Nanobody variants against shikimate kinase

The target is shikimate kinase from Actinomycetes: MPDARPPAPVLVLLGPAATGKSTLGALVAQRLGVPFVDLDAVADRYYPEVGWSVERLVERVGVVGRVAAEREWEPARAHATERAVAEHPGSVLALGAGHASYTDPAQLARVRAALASVPHVVLVLPSTDREHALGVLRARSLAAKGTDWRPAGHDFLAEWFDDPGTRSLAHRTLVTGTEDPAASARRLAAALG

The starting nanobody, numbered sequentially along its chain: QVQLQESGGGLVQPGGSLRLSCAASGSLSAGSLLGWYRQAPGKQREQVATISYDGRANYADSVKGRFTISRDNAKNTVYLQMNSLKPEDTAVYYCNALNIETKSGLLDSWGQGTQVTVSS

Modelled complex:
């Protein structure tokens, strides 16, 4: 028998920080009876495979500043994404914002290739209106994590929201609006068929 | 979450000295980076000095040899000793903690800022 698709997550969620990807992903996984994986929670096992770590990133921030350091380790983020897709077949996998957003087109191409076997790649946004969406995400980030994602004047939320590379990875967009997470999970699960 | 409180700012003459302090409340990881940033009117916030958990310091070129950053991990406190102050050092100085969170990676926290004014 020819293999079906290579083993892969059944759903990958991507988008900026604070879109609710983890809550939504966990609820969808529960409805489908499959595991949920949050890449932000497990990526630390993958970064050392290519000589990186969050600790090394912090050291680089001290030397070159936050934005430059984030650019330096893009290959490690792409690697972590490749590894997470390969290790978690049959799951719902939520990517961190930086796992789907790259300034280096070679790294975006790696992630696109890794996601090619995933039947559903979904971008999660609170709104398609940029100013409204950024306002919601910033308020949530401040409330939950104490950050507005603008270290040293660079706006990472805007970078993630605006990134055409991230948008090009998604098969569809789920706009959550003011929906409860359970309602969004029901809509998404139904759309997966 | 980490909350930061700066102190030690003020008015000083050119050539003078000030020592800024910043106390962090909440948990700082062993991999955290503490730092001082400044913002003059109409300018972008800029990195002045950073110090790693194990004491490795980095400085902006404009302050090397005049400023010294240090941290006391037992007190969760970072200091900036500013010597040979110049009018161009006038700015609001912000404390920053870049902390490694166990499940999500890297998060910044910022203080409210303390004014440093170098003027005759």
């Amino acid at each position: 028998m020819p293999d079906a698709r290579p083993p892969a997550p059944v759903l990958v969620l991507l988008g900026p920080a604070a879109t609710g990807k983890s809550t939504l992903g966990a609820l969808v996984a529960q409805r489908l009876g499959v595991p949920f994986v949050d890449l932000d929670a497990v990526a630390d096992r993958y970064y050392p495979e290519v000589g990186w770590s969050v600790e090394r990133l912090v050291e680089r921030v001290g030397v070159v500043g936050r934005v430059a350091a984030e650019r330096e380790w893009e290959p490690a983020r792409a690697h972590a994404t490749e590894r997470a897709v390969a290790e978690h077949p049959g799951s719902v996998l939520a990517l961190g914002a930086g796992h789907a957003s790259y300034t280096d087109p070679a790294q975006l191409a790696r992630v696109r290739a890794a996601l090619a076997s995933v039947p559903h790649v979904v971008l999660v946004l609170p709104s398609t209106d940029r100013e409204h969406a950024l306002g919601v995400l910033r308020a949530r980030s401040l409330a939950a994590k104490g950050t507005d994602w603008r270290p040293a004047g660079h706006d990472f939320l805007a970078e993630w929201f605006d990134d055409p590379g991230t948008r090009s990875l998604a098969h569809r967009t789920l706009v959550t609006g003011t929906e409860d997470p359970a309602a969004s999970a029901r809509r998404l699960a139904a759309a997966l068929g | 979450q980490v909350q930061l409180q700066e102190s030690g700012g003020g008015l000083v003459q050119p050539g003078g000295s000030l020592r800024l302090s910043c106390a962090a409340s909440g948990s700082l990881s062993a991999g955290s980076l503490l730092g001082w940033y400044r913002q003059a009117p109409g300018k972008q916030r800029e990195q002045v000095a950073t110090i790693s958990y194990d004491g490795r310091a980095n400085y902006a070129d404009s302050v090397k040899g005049r400023f010294t950053i240090s941290r006391d991990n037992a007190k969760n406190t970072v200091y900036l000793q500013m010597n040979s102050l110049k009018p161009e050092d006038t700015a609001v100085y912000y404390c920053n903690a870049l902390n490694i969170e166990t499940k999500s990676g890297l998060l910044d926290s910022w203080g409210q800022g303390t004014q440093v004014t170098v003027s005759s």

All structures and binding effects described here are computational predictions, with no experimental measurement behind them.

Variant 1. The substitutions are Ser32 to Lys in CDR1 and Asp108 to His in CDR3. Ser32 grazes target Val58, and Asp108 forms a salt bridge with target Arg66. Predicted affinity rises, and this variant becomes the template. Lys32 remains peripheral, while His108 hydrogen-bonds to Arg66 and rests against target Pro151. The ring's added packing may help, though neither substitution is tested alone.

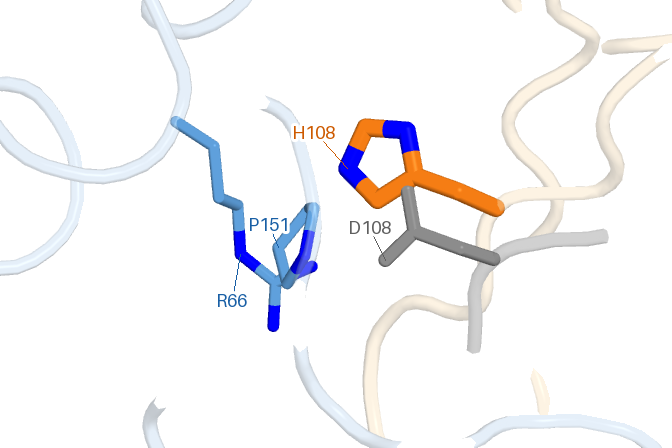
Asp108 to His beside target Arg66 and Pro151, with the old side chain gray, the new one orange and target residues blue. Dashes in these pictures mark polar contacts in a single prediction; only those that persist from model to model count as bonds in the text.

Variant 2. CDR3 receives Ile100 to Val, Ser104 to Arg and Gly105 to His. Ile100 lies against target Val54, Glu55 and Val58, Ser104 hydrogen-bonds to target Lys145, and Gly105 has no stable contact. The combination is predicted to be advantageous and becomes the template. Val100 keeps only Val54, but Arg104 pairs with target Asp44 and Glu55, and His105 hydrogen-bonds to target Asp40 and Lys145 while touching target Trp149. Complementing this acidic surface plausibly contributes.

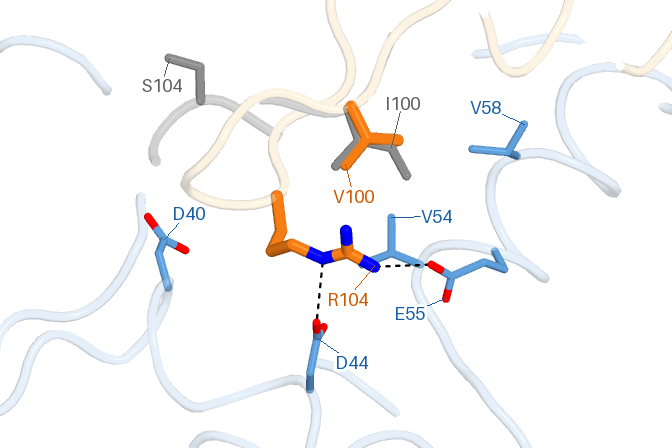
Ser104 to Arg and Ile100 to Val near target Asp44, Val54 and Glu55, with the old binder overlaid on the new pose.

Variant 3. CDR2 takes Thr50 to Asn and Asn58 to Glu. Thr50 hydrogen-bonds to the backbone of target Gly62, and Asn58 lies against target Gly62 and Val63. Predicted affinity falls sharply. Both positions keep their contacts, though binder framework Gln47 loses its bond to the target Val61 backbone. Placing a carboxylate against an uncharged patch may be costly.

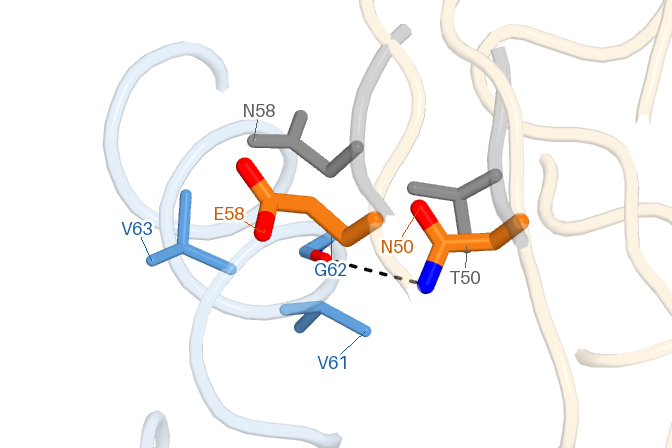
Asn58 to Glu and Thr50 to Asn near target Val61, Gly62 and Val63.

Variant 4. Glu101 to Gln and Leu106 to Tyr alter CDR3. Glu101 pairs with target Lys145, while Leu106 nestles against target Leu57, Val58 and Arg66, also bonding to Arg66 through its backbone. The pair is predicted to be severely damaging. No reliable binding arrangement emerges, so the lost charge and the bulkier ring are only possible causes.

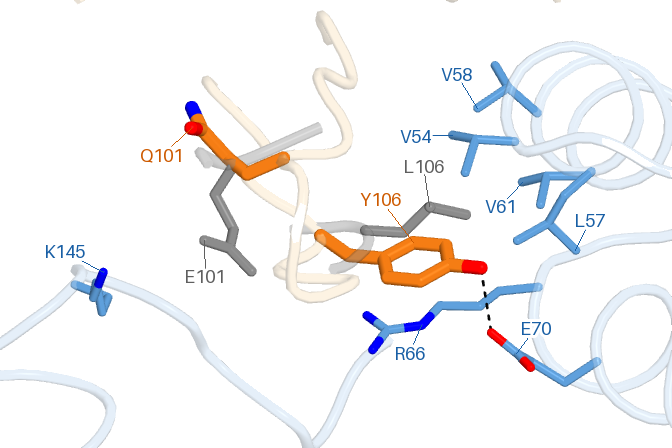
Leu106 to Tyr and Glu101 to Gln with target Leu57, Val58, Arg66 and Lys145.

Variant 5. Lys103 to Tyr accompanies Leu107 to Gln in CDR3. Lys103 hydrogen-bonds to target Ser22 and pairs with target Asp38, and Leu107 touches target Thr147. Predicted affinity falls. Tyr103 lies against target Asp40 and Ala41, Gln107 bonds to the target Lys145 backbone, and binder Glu101 loses its salt bridge. The new contacts probably cannot replace two charge pairs.

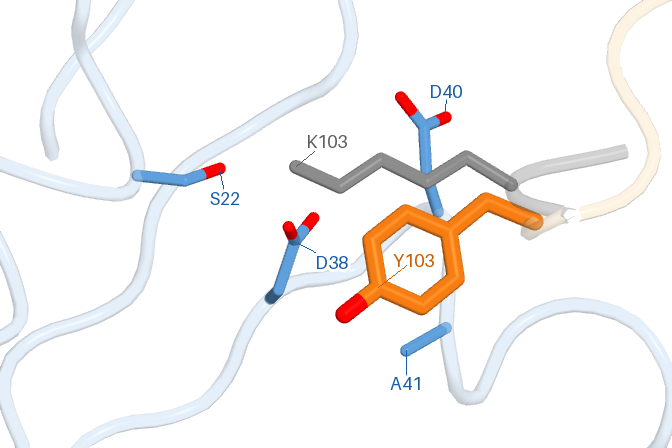
Lys103 to Tyr near target Ser22, Asp38, Asp40 and Ala41.

Variant 6. This variant combines His105 to Asn, Leu106 to Met and His108 to Asn. The histidines hydrogen-bond to target Asp40, Lys145 and Arg66, and Leu106 sits against target Leu57, Val58 and Arg66. A large drop in affinity is predicted. Met106 keeps the packing without the backbone bond, and both asparagines only brush the target, suggesting they are too small to replace the rings.

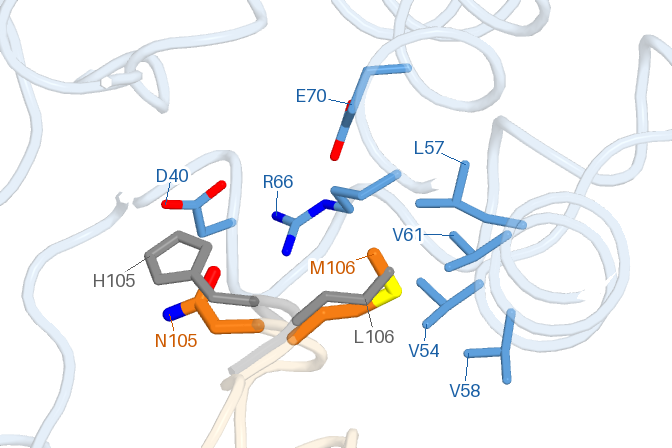
Leu106 to Met and His105 to Asn near target Asp40, Leu57, Val58 and Arg66.

Variant 7. The substitutions are Glu101 to Trp, His105 to Asn and His108 to Met. In the template these positions make polar contacts with target Lys145, Asp40 and Arg66. The set is predicted to be damaging. Trp101 touches Lys145, Asn105 touches target Trp149, and Met108 touches Arg66 and target Pro151. Packing alone appears a poor exchange for the salt bridge and hydrogen bonds.

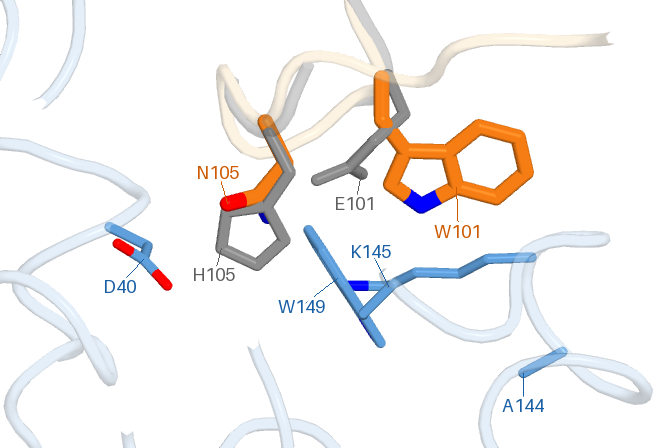
His105 to Asn and Glu101 to Trp near target Asp40, Lys145 and Trp149.

Variant 8. Leu33 to Trp in CDR1 joins Thr50 to Tyr and His105 to Asn. Leu33 covers target Val61 and Gly62, Thr50 bonds to the Gly62 backbone, and His105 links target Asp40 and Lys145. Predicted affinity falls steeply. Trp33 gains a bond to the target Val58 backbone, but Tyr50 and Asn105 make no hydrogen bonds to the target. Two large rings may crowd the close approach to Gly62.

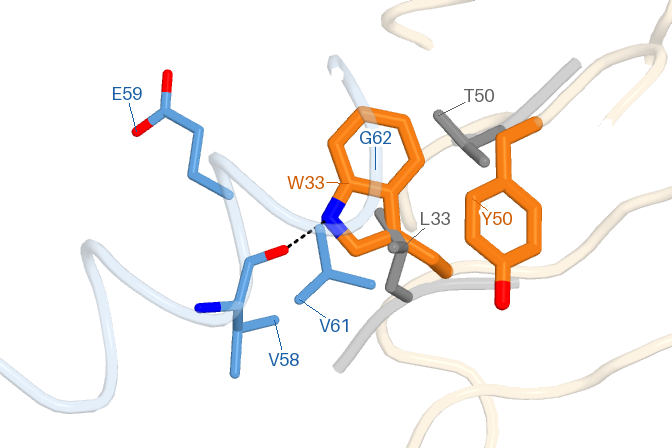
Leu33 to Trp and Thr50 to Tyr near target Val58, Glu59, Val61 and Gly62.

Variant 9. Asn58 to His comes with His105 to Gly and His108 to Asp. Asn58 touches target Gly62 and Val63, His105 engages target Asp40, Lys145 and Trp149, and His108 meets target Arg66 and Pro151. The result is predicted to be highly damaging. His58 preserves its position's contacts and Asp108 restores the Arg66 salt bridge, but Gly105 holds nothing and binder Arg104 loses target Asp44. Weaker CDR3 anchoring is the likely cause.

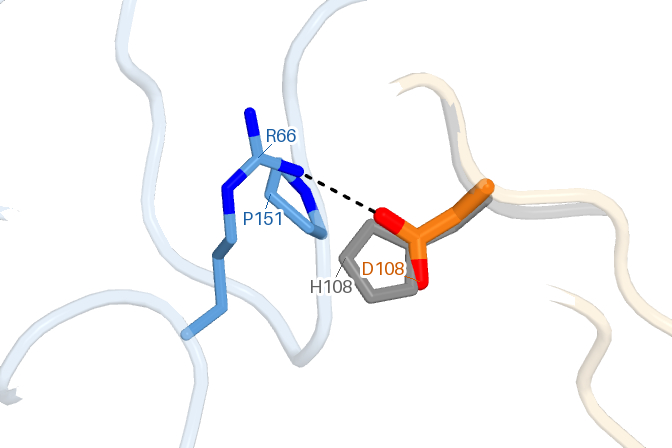
His108 to Asp beside target Arg66 and Pro151.

Variant 10. Leu106 to Met is paired with Leu107 to Trp. Leu106 contacts target Leu57, Val58 and Arg66, and Leu107 contacts target Thr147. Predicted affinity is much lower. Trp107 adds target Lys145 and Trp149, but Met106 loses Val58, and binder Val100, Lys103 and Arg104 each lose a contact. The local gain may come at the expense of the whole loop's fit.

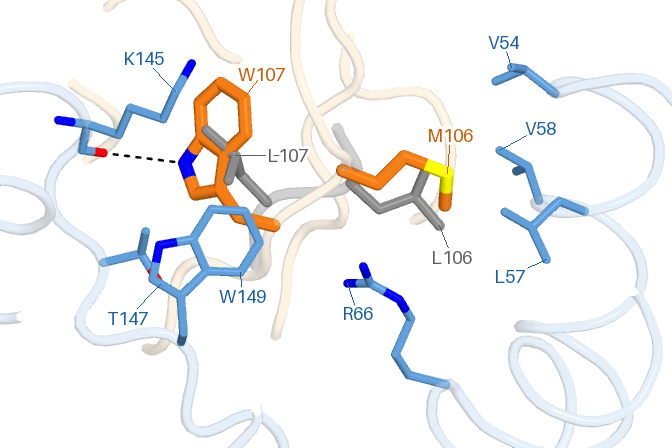
Leu106 to Met and Leu107 to Trp near target Leu57, Val58, Arg66, Thr147 and Trp149.

Variant 11. Here the substitutions are Thr50 to His, Arg104 to Ser and Leu106 to Arg. The old residues engage target Gly62, the acidic target pair Asp44 and Glu55, and the patch around target Leu57, respectively. Predicted affinity plunges. The modelled placement is too uncertain to assign contacts, but removing salt bridges and putting a positive charge near target Arg66 could both hurt.

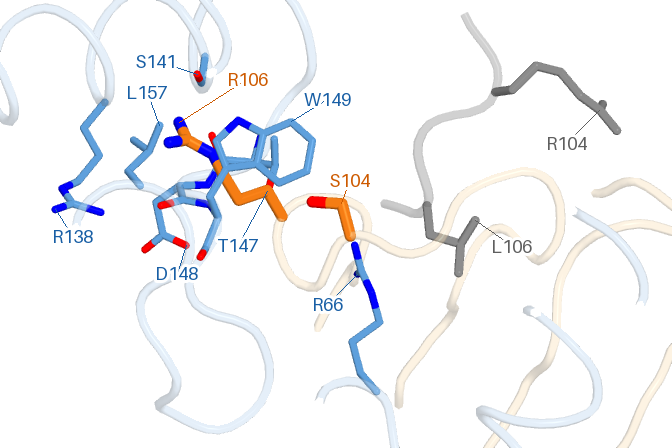
Leu106 to Arg and Arg104 to Ser with target Arg66, Arg138 and Trp149, the variant overlaid on the earlier design's pose.

Variant 12. Asn58 to His is combined with Glu101 to Asp. Asn58 rests on target Gly62 and Val63, and Glu101 pairs with target Lys145. This is predicted to be advantageous, giving a new template. Both positions keep the same partners, so the contacts do not explain the gain. His58 also appears in variant 9, which suggests that the loss there stems from its companion substitutions.

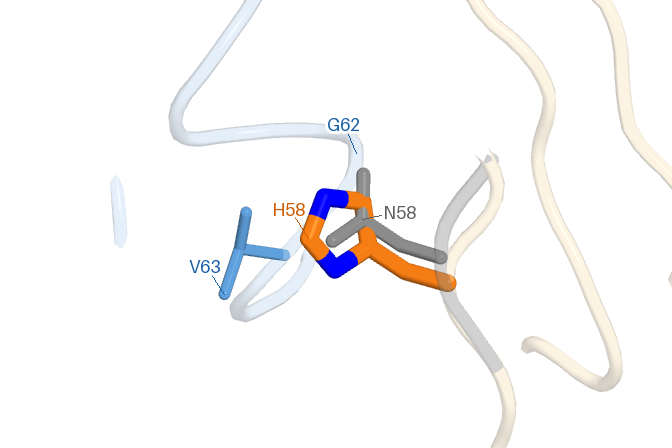
Asn58 to His beside target Gly62 and Val63.

Variant 13. The substitutions are Ala57 to Thr in CDR2 and Lys103 to Arg. Ala57 has no lasting target contact, while Lys103 engages target Ser22 and Asp38. Both together are predicted to be tolerated, with no clear gain, so the template stays. Thr57 remains unengaged and Arg103 keeps both partners, suggesting that either basic residue serves.

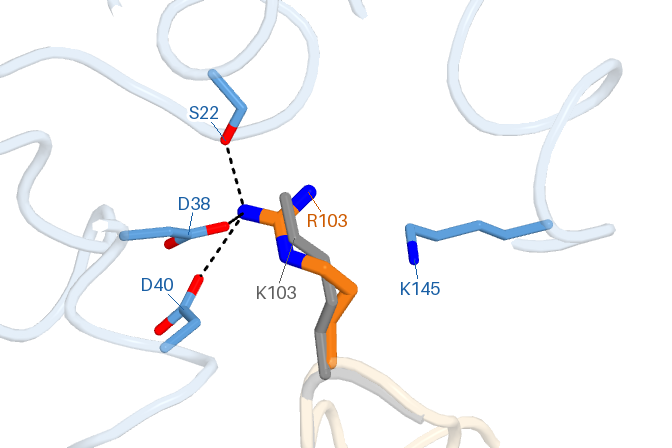
Lys103 to Arg near target Ser22, Asp38 and Asp40.

Variant 14. His58 to Leu, Val100 to Trp and His105 to Phe enter together. His58 touches target Gly62 and Val63, Val100 touches target Val54, and His105 hydrogen-bonds to target Asp40 and Lys145. Predicted affinity falls markedly. Trp100 adds target Glu55 and Val58, but Phe105 cannot hydrogen-bond through its ring, Leu58 loses Gly62, and binder Gln47 and Thr50 release the target backbone. The lost polar contacts probably outweigh the extra packing.

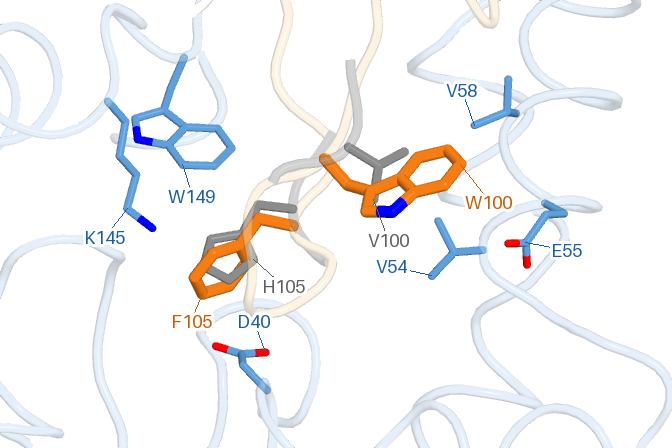
His105 to Phe and Val100 to Trp near target Asp40, Val54, Val58 and Lys145.

Variant 15. Lys103 to Arg now accompanies Leu107 to Val. Lys103 engages target Ser22 and Asp38, and in this template Leu107 lies against target Lys145, Thr147 and Trp149. Predicted affinity is essentially unchanged, and the template is retained. Arg103 adds a salt bridge to target Asp40, while the shorter Val107 only skims the surface. The effects may be small or may cancel.

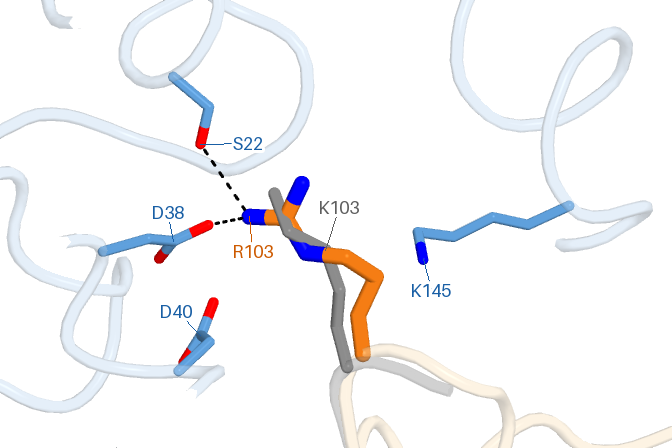
Lys103 to Arg with target Ser22, Asp38, Asp40 and Lys145.

Variant 16. Arg104 to Val is made with His108 to Ala. Arg104 pairs with target Asp44 and Glu55, and His108 meets target Arg66 and Pro151. The pair is predicted to be strongly damaging. Val104 keeps only target Val54, and Ala108 just reaches target Gly146. Losing two salt bridges and a hydrogen bond likely accounts for much of this.

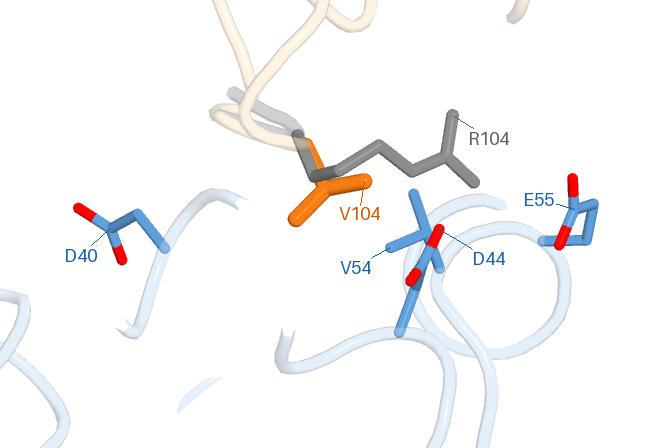
Arg104 to Val near target Asp44, Val54 and Glu55.

The best design is variant 12, with a predicted affinity far above that of the start and a confidently modelled interface. It carries Lys32, His58, Val100, Asp101, Arg104, His105 and His108.

Final sequence: QVQLQESGGGLVQPGGSLRLSCAASGSLSAGKLLGWYRQAPGKQREQVATISYDGRAHYADSVKGRFTISRDNAKNTVYLQMNSLKPEDTAVYYCNALNVDTKRHLLHSWGQGTQVTVSS

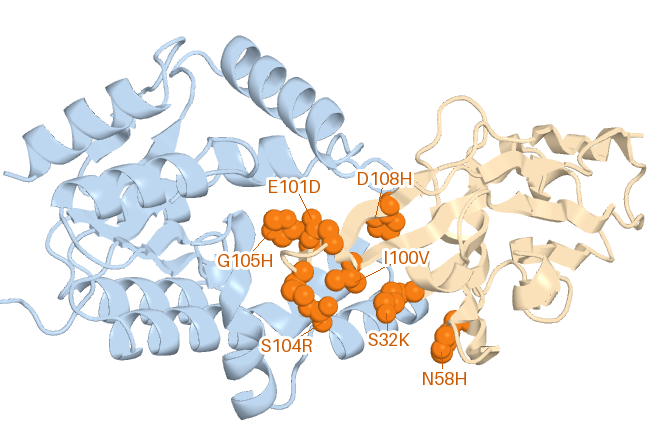
The final complex, with the target pale blue, the binder pale orange and side chains that differ from the start as orange spheres.

The predictions favor a CDR3 that matches the target's charges: Lys or Arg at 103 for target Asp38, Arg104 for target Asp44 and Glu55, and an acidic residue at 101 for target Lys145. They also favor histidines that both pack and hydrogen-bond, at 105 between target Asp40, Lys145 and Trp149, and at 108 beside target Arg66 and Pro151. Against the target helix from Val54 to Val63, the preferred binder residues are aliphatic Leu33, Leu98, Val100 and Leu106, with His58 alongside and Gln47 and Thr50 bonding to the target backbone.

The predictions disfavor replacing Thr50, Leu106 or either CDR3 histidine, removing the paired charges, and trading polar contacts for bulky aromatic packing. Since every variant changes several residues, these preferences are inferred from combinations.